# A Minibinder for Ketosteroid Isomerase

A tryptophan, neighboured by a phenylalanine, two leucines and a pair of aspartates, marked the binding site on this cyanobacterial ketosteroid isomerase.

Target sequence: MSPELIQKLVKSYFSSLQMMDAAGWAENFTEDAVIYDPVGNPPSKARENAQAFFGLLSMAFEKLELSQDNVFIAGNGAAVKWTMRGLGKSGKQGITEGISVFEIHESRKIQQVSSYWDDAAMMAQIKG

Starting binder, a 67-residue helical protein: SEEERRRREEERRRRRMLRVARRLLKEGKAPGGFTKALMRYVLERNPDEVDDEEDEDDELAAALFFA

Predicted complex (target, then binder):
């Protein structure tokens, strides 16, 4: 699988998330794709849960900025170290870092994302 | 007007989301992880959005959004 395809899917994942574009984000996934976010929780079905997730995200955050600090591609996957800066609807800002591991299916779509981060730390920072 | 209709639709969707989120958390059927953290956060910020009645569309929304 070409590194260029994997790079494109990873970029689309993060840009759609930053823009809160549920439909565009969901299009990156296979029909049965699952997301562990954060790892340690039950998986969610990426396409089926997209509308609810982005609805809630847009009710919590005024703005999100996602930067891909380091991108490592190997085989049919990627590991991405990212930084998320959020402006909460509270008017308070938060910053968190994390790592997301992507598995790409033969159909040239994301099959799994496993994200390692402290989501509670972000929510605490924007609490108000 | 077009703008007024859009606002009403957005408000209706927001209220439905809050009702569904509150119900799922109360019944122990909420998704896990970041989505659950978001649900708790938005409900804490919108305490006046009381769910007075069940709506048939709420069941469909819960099944569709949080399957």
């Amino acid at each position: 699988m070409s590194p260029e395809l994997i790079q494109k899917l990873v970029k689309s994942y993060f840009s759609s998330l930053q823009m809160m574009d549920a439909a565009g984000w969901a299009e990156n996934f296979t029909e049965d794709a699952v997301i562990y976010d954060p790892v340690g929780n039950p998986p969610s079905k990426a396409r089926e849960n997209a509308q609810a997730f982005f609805g809630l995200l847009s009710m919590a955050f005024e703005k999100l900025e996602l930067s891909q600090d380091n991108v490592f591609i190997a085989g049919n996957g990627a590991a991405v170290k990212w930084t998320m800066r959020g402006l909460g609807k509270s008017g308070k800002q938060g910053i968190t870092e994390g790592i997301s591991v992507f598995e790409i299916h033969e159909s040239r779509k994301i099959q799994q994302v496993s994200s390692y981060w402290d989501d509670a730390a972000m929510m605490a920072q924007i609490k108000g | 007007s077009e703008e007024e209709r859009r606002r009403r639709e957005e408000e209706r969707r927001r209220r439905r989301m809050l009702r569904v989120a509150r119900r799922l958390l109360k019944e122990g059927k909420a998704p896990g992880g970041f989505t659950k953290a978001l649900m708790r956060y938005v409900l804490e910020r919108n305490p006046d959005e009381v769910d007075d009645e069940e709506d048939e569309d709420d069941e469909l929304a819960a099944a569709l959004f949080f399957a």

All structures and outcomes here were computed, with no affinity measured. Every mutation was in the binder, and each mutant was built from and compared with the best design so far.

## The hydrophobic face

The first mutant combined Met17Lys, Asn46Ser and Leu64Ile. Met17 had rested against target Leu56 and Met59, while the other two contributed little contact. The mutant was predicted to weaken binding. Lys17 found no stable partner, perhaps because a charged tip suited this greasy surface poorly.

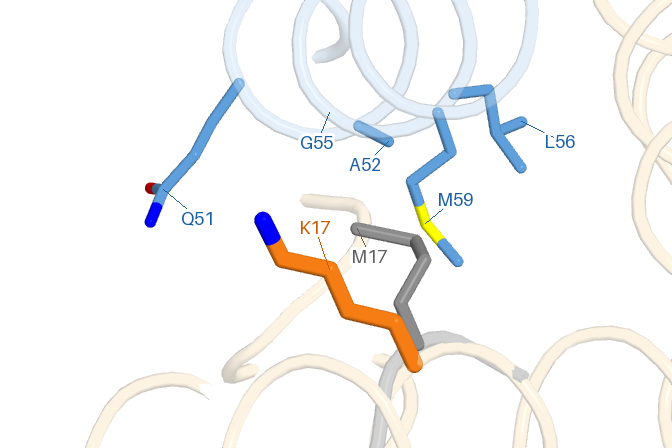
Met17Lys beside target Leu56 and Met59, with the old side chain gray, the new one orange and target residues blue. Only one of the repeated predictions is pictured each time, with dashes for its possible hydrogen bonds; the text counts only contacts that most of the models share.

Met17Tyr, Phe34Tyr and Leu38Tyr came next. Phe34 had lain against target Asp37, Phe53, Leu57, Trp117 and Asp119, and Leu38 against target Phe53, Leu56, Leu57 and Met123. Computed binding fell sharply, and no reliable complex emerged. Added bulk and buried hydroxyls were plausible causes.

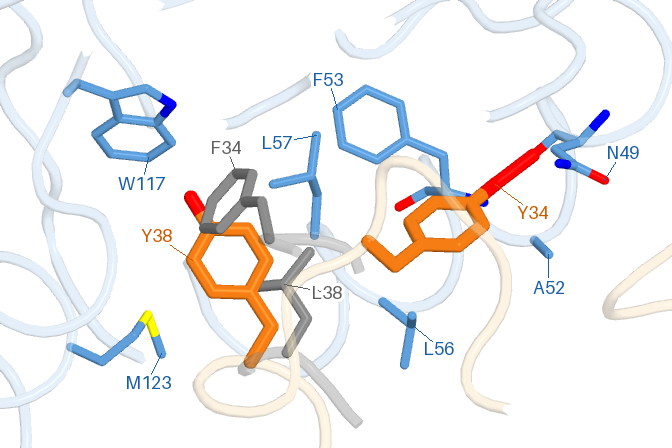
Phe34Tyr and Leu38Tyr among target Phe53, Leu56, Leu57 and Trp117.

Phe34Ile accompanied Arg13Lys, Leu18Phe and Arg45Lys. Arg13 had been free of the target, Leu18 had touched target Met59, and Arg45 had met target Lys89 and Ser90 while hydrogen-bonding to the Gly128 backbone. Computed binding went down. Lys45 kept that bond and Phe18 kept its partner, but Ile34 no longer reached target Leu57, suggesting a poorer fit.

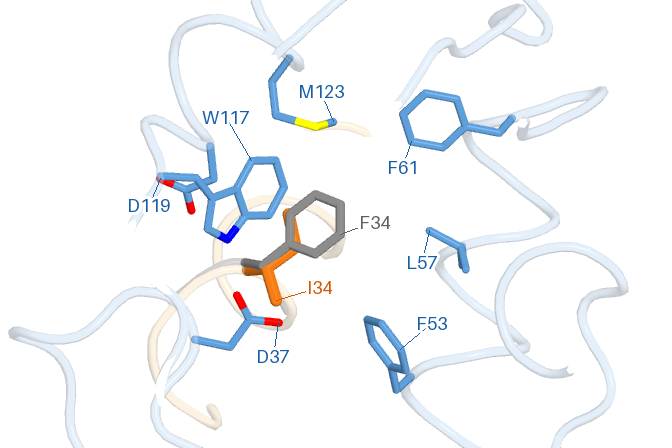
Phe34Ile near target Phe53, Leu57 and Trp117.

Phe34Leu changed the same central residue, alongside Met17Leu and Val42Ala. Val42 had covered target Met59 and Ala60. Predicted binding stayed about level, and the starting design was retained. Leu34 also missed target Leu57, so that loss alone could not explain the preceding result. Leu17 spread onto target Ala52 and Gly55, possibly compensating for the smaller side chains at 34 and 42.

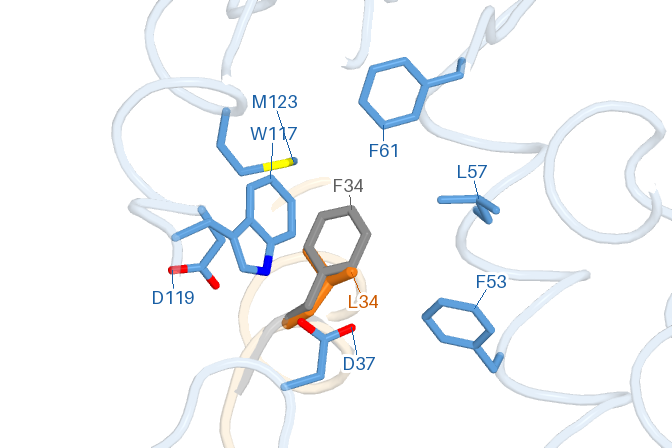
Phe34Leu near target Phe53, Leu57 and Trp117.

## The second helix and its flanks

Arg13Asp, Arg45Glu and Asn46His included only one established contact residue, Arg45, beside the target's Lys89 loop. Computed binding hardly moved. Glu45 still hydrogen-bonded to target Gly128, and His46 bonded to the target's Met59 backbone. A positive charge at 45 appeared dispensable.

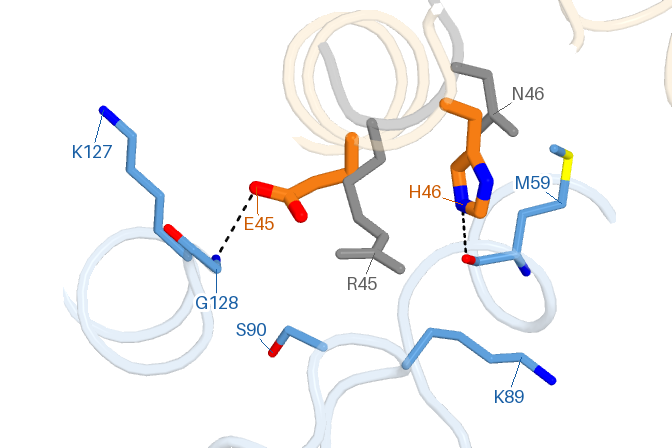
Arg45Glu and Asn46His near target Met59, Lys89 and Gly128.

Another mutant carried Arg13Val, Leu18Gly, Gly33Leu and Thr35Asp. Leu18 had touched target Met59, Gly33 had made a backbone hydrogen bond to target Asn41, and Thr35 had grazed target Phe53 and Leu56. The set was predicted to weaken binding greatly, leaving no dependable model of the complex. A crowded loop, a helix loosened by glycine or a charge beside nonpolar residues could each have contributed.

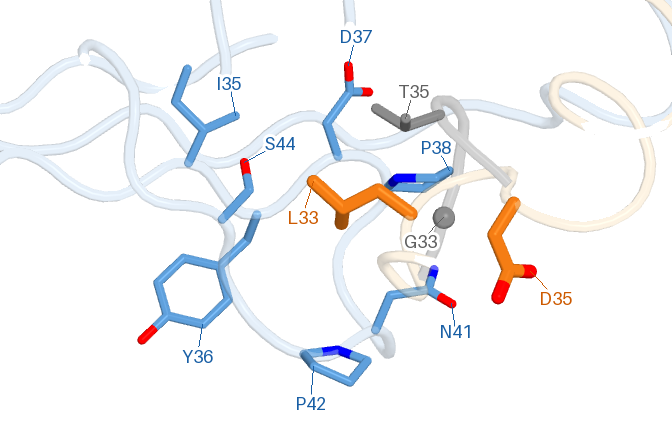
Gly33Leu and Thr35Asp, overlaid on the earlier complex, near target Asp37, Pro38 and Asn41.

Val42Phe, Arg45Asn and Leu64Asn altered residues lying against target Ala60, the Lys89 loop and, faintly, Glu48, respectively. Computed binding declined. Phe42 reached target Leu56, but binder Arg14 and Leu18 lost target Met59, as though the ring had wedged the first helix away. Asn45 only brushed target Gly128.

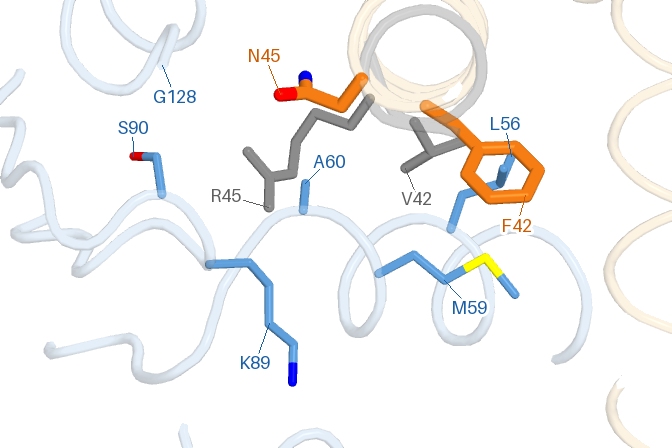
Val42Phe and Arg45Asn near target Leu56, Met59 and Gly128.

Leu38Phe enlarged a central hydrophobic residue, together with Glu44Asp and Phe65Thr. Glu44 had skimmed target Lys127, and Phe65 had covered target Ala52. A large drop in computed binding followed. Phe38 added target Ala60 and Phe61, yet binder Phe34 lost its packing against target Asp37 and Leu57, and Thr65 lost contact. The extra bulk may have unseated Phe34.

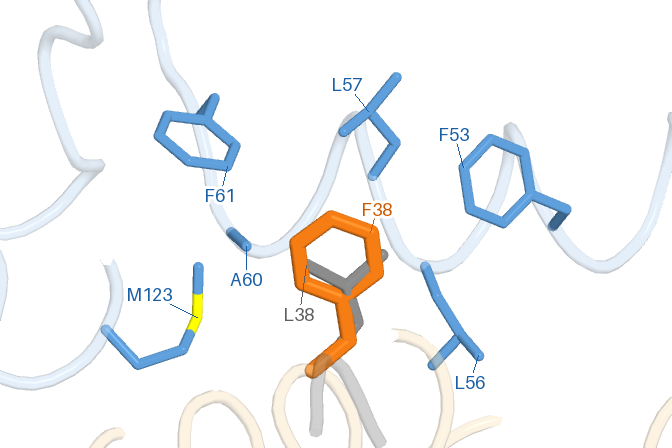
Leu38Phe among target Phe53, Leu57, Ala60 and Phe61.

Leu18Phe, Leu38Asp, Met39Gln and Tyr41Leu were then combined. Leu38 and Met39 had shared target Leu56, while Tyr41 had lain across target Ala60, Met123 and Ile126, hydrogen-bonding to the Ile126 backbone. They were predicted to weaken binding severely, and no trustworthy placement was found. Burying aspartate would be costly, and leucine lacked tyrosine's hydroxyl.

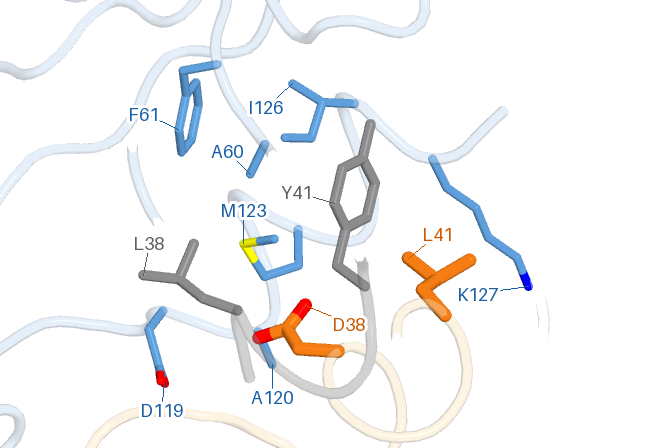
Leu38Asp and Tyr41Leu, overlaid on the earlier complex, near target Phe61, Met123 and Ile126.

Gly32Pro, Val42Met, Arg45Met and Phe66His followed. Gly32 and Phe66 had only brushed target Asn41 and Asn49, respectively. Computed binding was essentially unchanged. Pro32 met target Pro42 and Ser44, Met42 kept target Met59, and Met45 lost the bond to target Gly128. Gains and losses may have balanced.

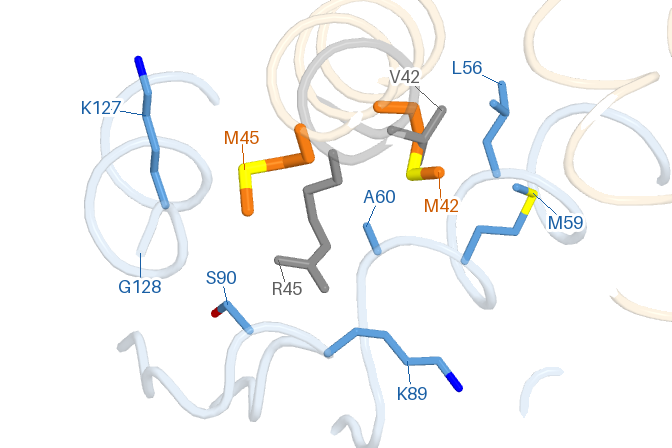
Val42Met and Arg45Met near target Met59, Ser90 and Gly128.

## The third helix and the polar rim

Ala37Gly, Leu64Lys and Phe65Tyr affected the periphery, where Ala37 had grazed target Asp119 and Met123, and Phe65 had covered target Ala52. Predicted binding again held steady, so the starting design remained the best design so far. Tyr65 kept its partner and added target Gln51, suggesting room for a hydroxyl at this edge.

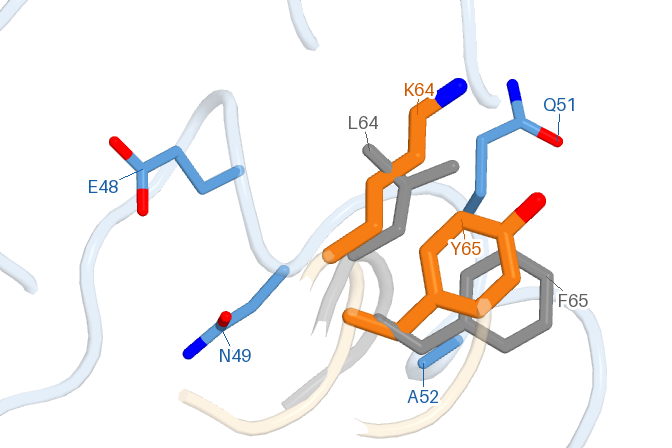
Phe65Tyr and Leu64Lys near target Glu48, Gln51 and Ala52.

Met17Leu returned with Thr35Gln, Asp57Gly and Leu64Ala. Met17 had lain on target Leu56 and Met59, Thr35 and Leu64 had made only glancing contacts, and Asp57 had none that lasted. This mutant was predicted to strengthen binding and became the best design so far. Leu17 packed against target Gly55 and Leu56. Gln35 met target Phe53 and hydrogen-bonded to target Asn49, as did the Ala64 backbone, while binder Phe65 gained target Leu56. The third helix probably settled closer, though no mutation could be credited alone.

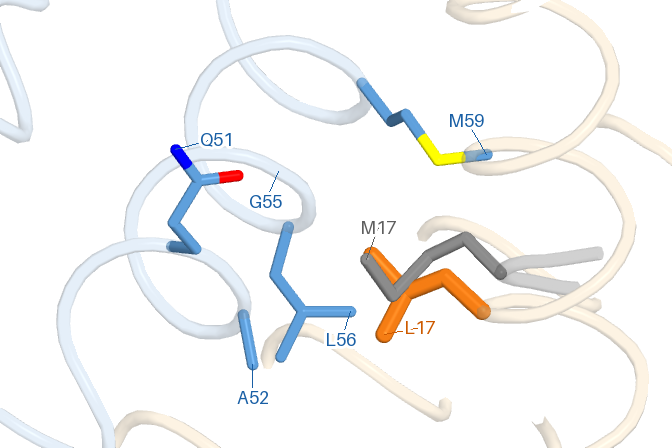
Met17Leu beside target Gly55, Leu56 and Met59.

To that design were added Ala37Arg, Pro47Ala and Phe66Leu. Ala37 had lightly touched target Asp119 and Met123, Phe66 had brushed target Lys45, and Pro47 had no steady partner. Computed binding went up, and all three mutations were carried forward. Arg37 formed a salt bridge with target Asp119 and lay along Ala120 and Met123, plausibly matching both the charge and the adjoining nonpolar surface. Binder Ala67 also gained a backbone hydrogen bond with target Lys45, so the salt bridge was not the only candidate.

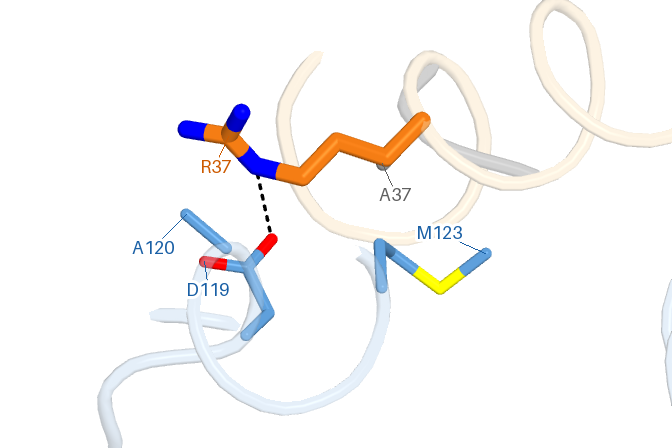
Ala37Arg beside target Asp119, Ala120 and Met123.

## The loops and helix ends

Arg14Trp, Gly33Arg, Phe34Tyr and Arg37Trp replaced the residue on target Met59, the glycine beside target Asn41, the central ring and the salt-bridging arginine. Computed binding dropped steeply. Arg33 took over the bridge to target Asp119, but Tyr34 lost target Leu57 and its backbone bond with target Asp37. A salt bridge apparently could not make up for a disturbed centre.

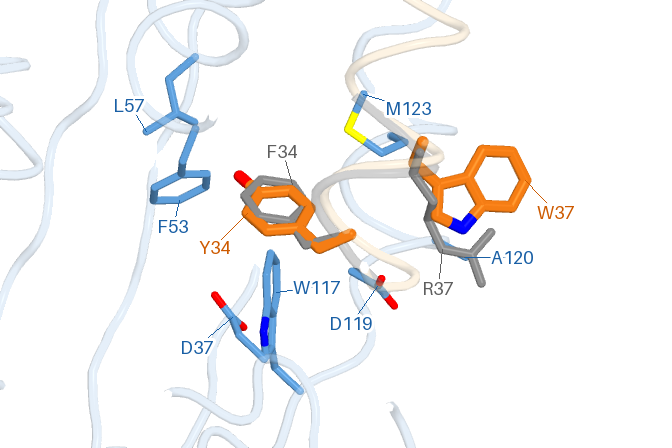
Phe34Tyr and Arg37Trp near target Asp37, Trp117 and Asp119.

Leu18Gln, Met39Arg and Ala64Asn changed residues contacting target Met59, Leu56 and Asn49, respectively. The prediction was for much weaker binding. Gln18 and Arg39 kept their partners, but Asn64 lost its hydrogen bond, and binder Arg14 and Leu17 left target Met59. Polar side chains probably covered this patch poorly.

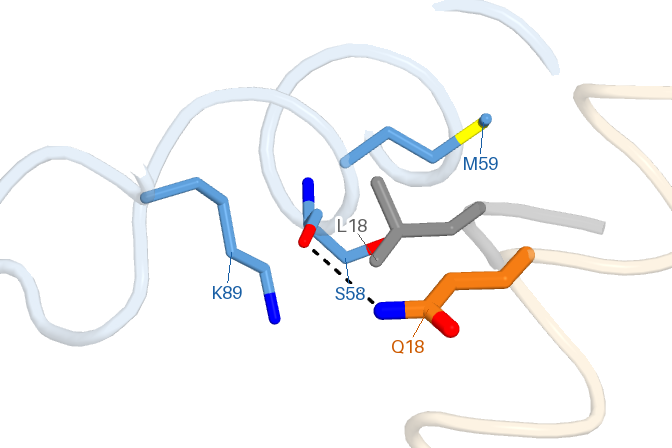
Leu18Gln near target Ser58 and Met59, with the earlier binder overlaid on the new complex.

Leu17Gly and Gly33Phe were joined by Ala67Leu. Leu17 had covered target Gly55 and Met59, and Ala67 had fitted against target Lys45, Glu48 and Asn49. Computed binding went down substantially. Gly17 lost contact, Phe33 touched target Pro38 and Asn41 without the former hydrogen bond, and Leu67 shifted to target Ala52. The new packing seemed a poor exchange for the backbone bonds.

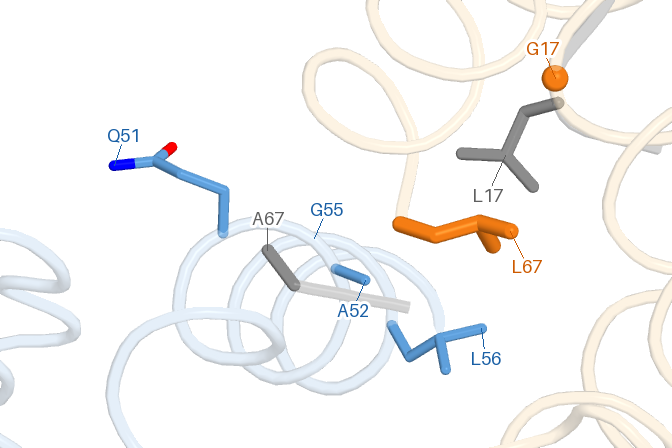
Ala67Leu and Leu17Gly near target Ala52, Gly55 and Leu56, with the earlier binder overlaid on the new complex.

Gly33Leu and Ala67Trp enlarged the same small residues, alongside Tyr41Glu. Tyr41 had spanned target Ala60, Met123 and Ile126, bonding to the Ser90 and Ile126 backbones. These mutations were predicted to weaken binding markedly. Glu41 and binder Glu44 formed salt bridges with target Lys127, but the hydrogen bonds at 33, 41, 45 and 67 disappeared. Exposed charge pairs probably could not replace that close fit.

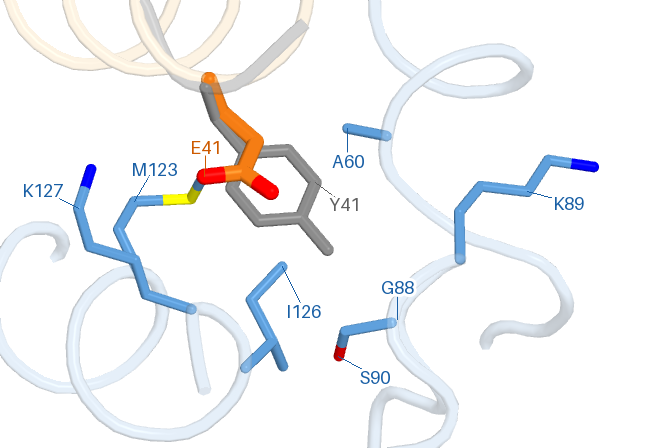
Tyr41Glu near target Ala60, Met123, Ile126 and Lys127.

## What the target asked of a binder

The best design overall carried Met17Leu, Thr35Gln, Ala37Arg, Pro47Ala, Asp57Gly, Leu64Ala and Phe66Leu. Its interface was modelled with confidence, and it was predicted to bind more strongly than the start.

Final sequence: SEEERRRREEERRRRRLLRVARRLLKEGKAPGGFQKRLMRYVLERNADEVDDEEDEGDELAAAAFLA

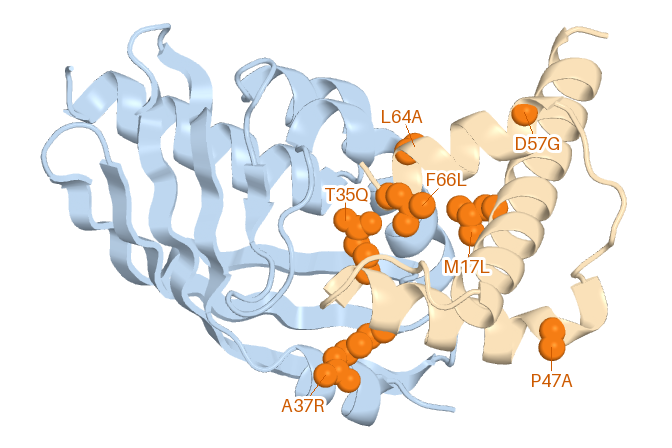
The final complex, with the target pale blue, the binder pale orange and side chains that differ from the start as orange spheres.

Because mutations came in groups, preferences at single positions remained inferences. The predictions favored a hydrophobic centre, with binder Phe34 against target Phe53 and Trp117, Leu38 beside it, and Tyr41 supplying both a ring and hydrogen bonds near target Ile126. Leucine at 34 was tolerated in one combination. Medium-sized nonpolar residues at binder positions 17, 18, 39 and 42 suited target Leu56 and Met59, although 42 also accepted alanine.

At the rim, the predictions favored binder Gln35 toward target Asn49, Arg37 toward target Asp119, an aromatic ring at 65, and small residues at 33, 64 and 67, where the backbone made hydrogen bonds. Position 45 was more permissive. They argued against tyrosine at 34, aromatic or charged residues at 38, replacing Tyr41, polar residues at 17, 18 and 39, and bulk at 33 or 67.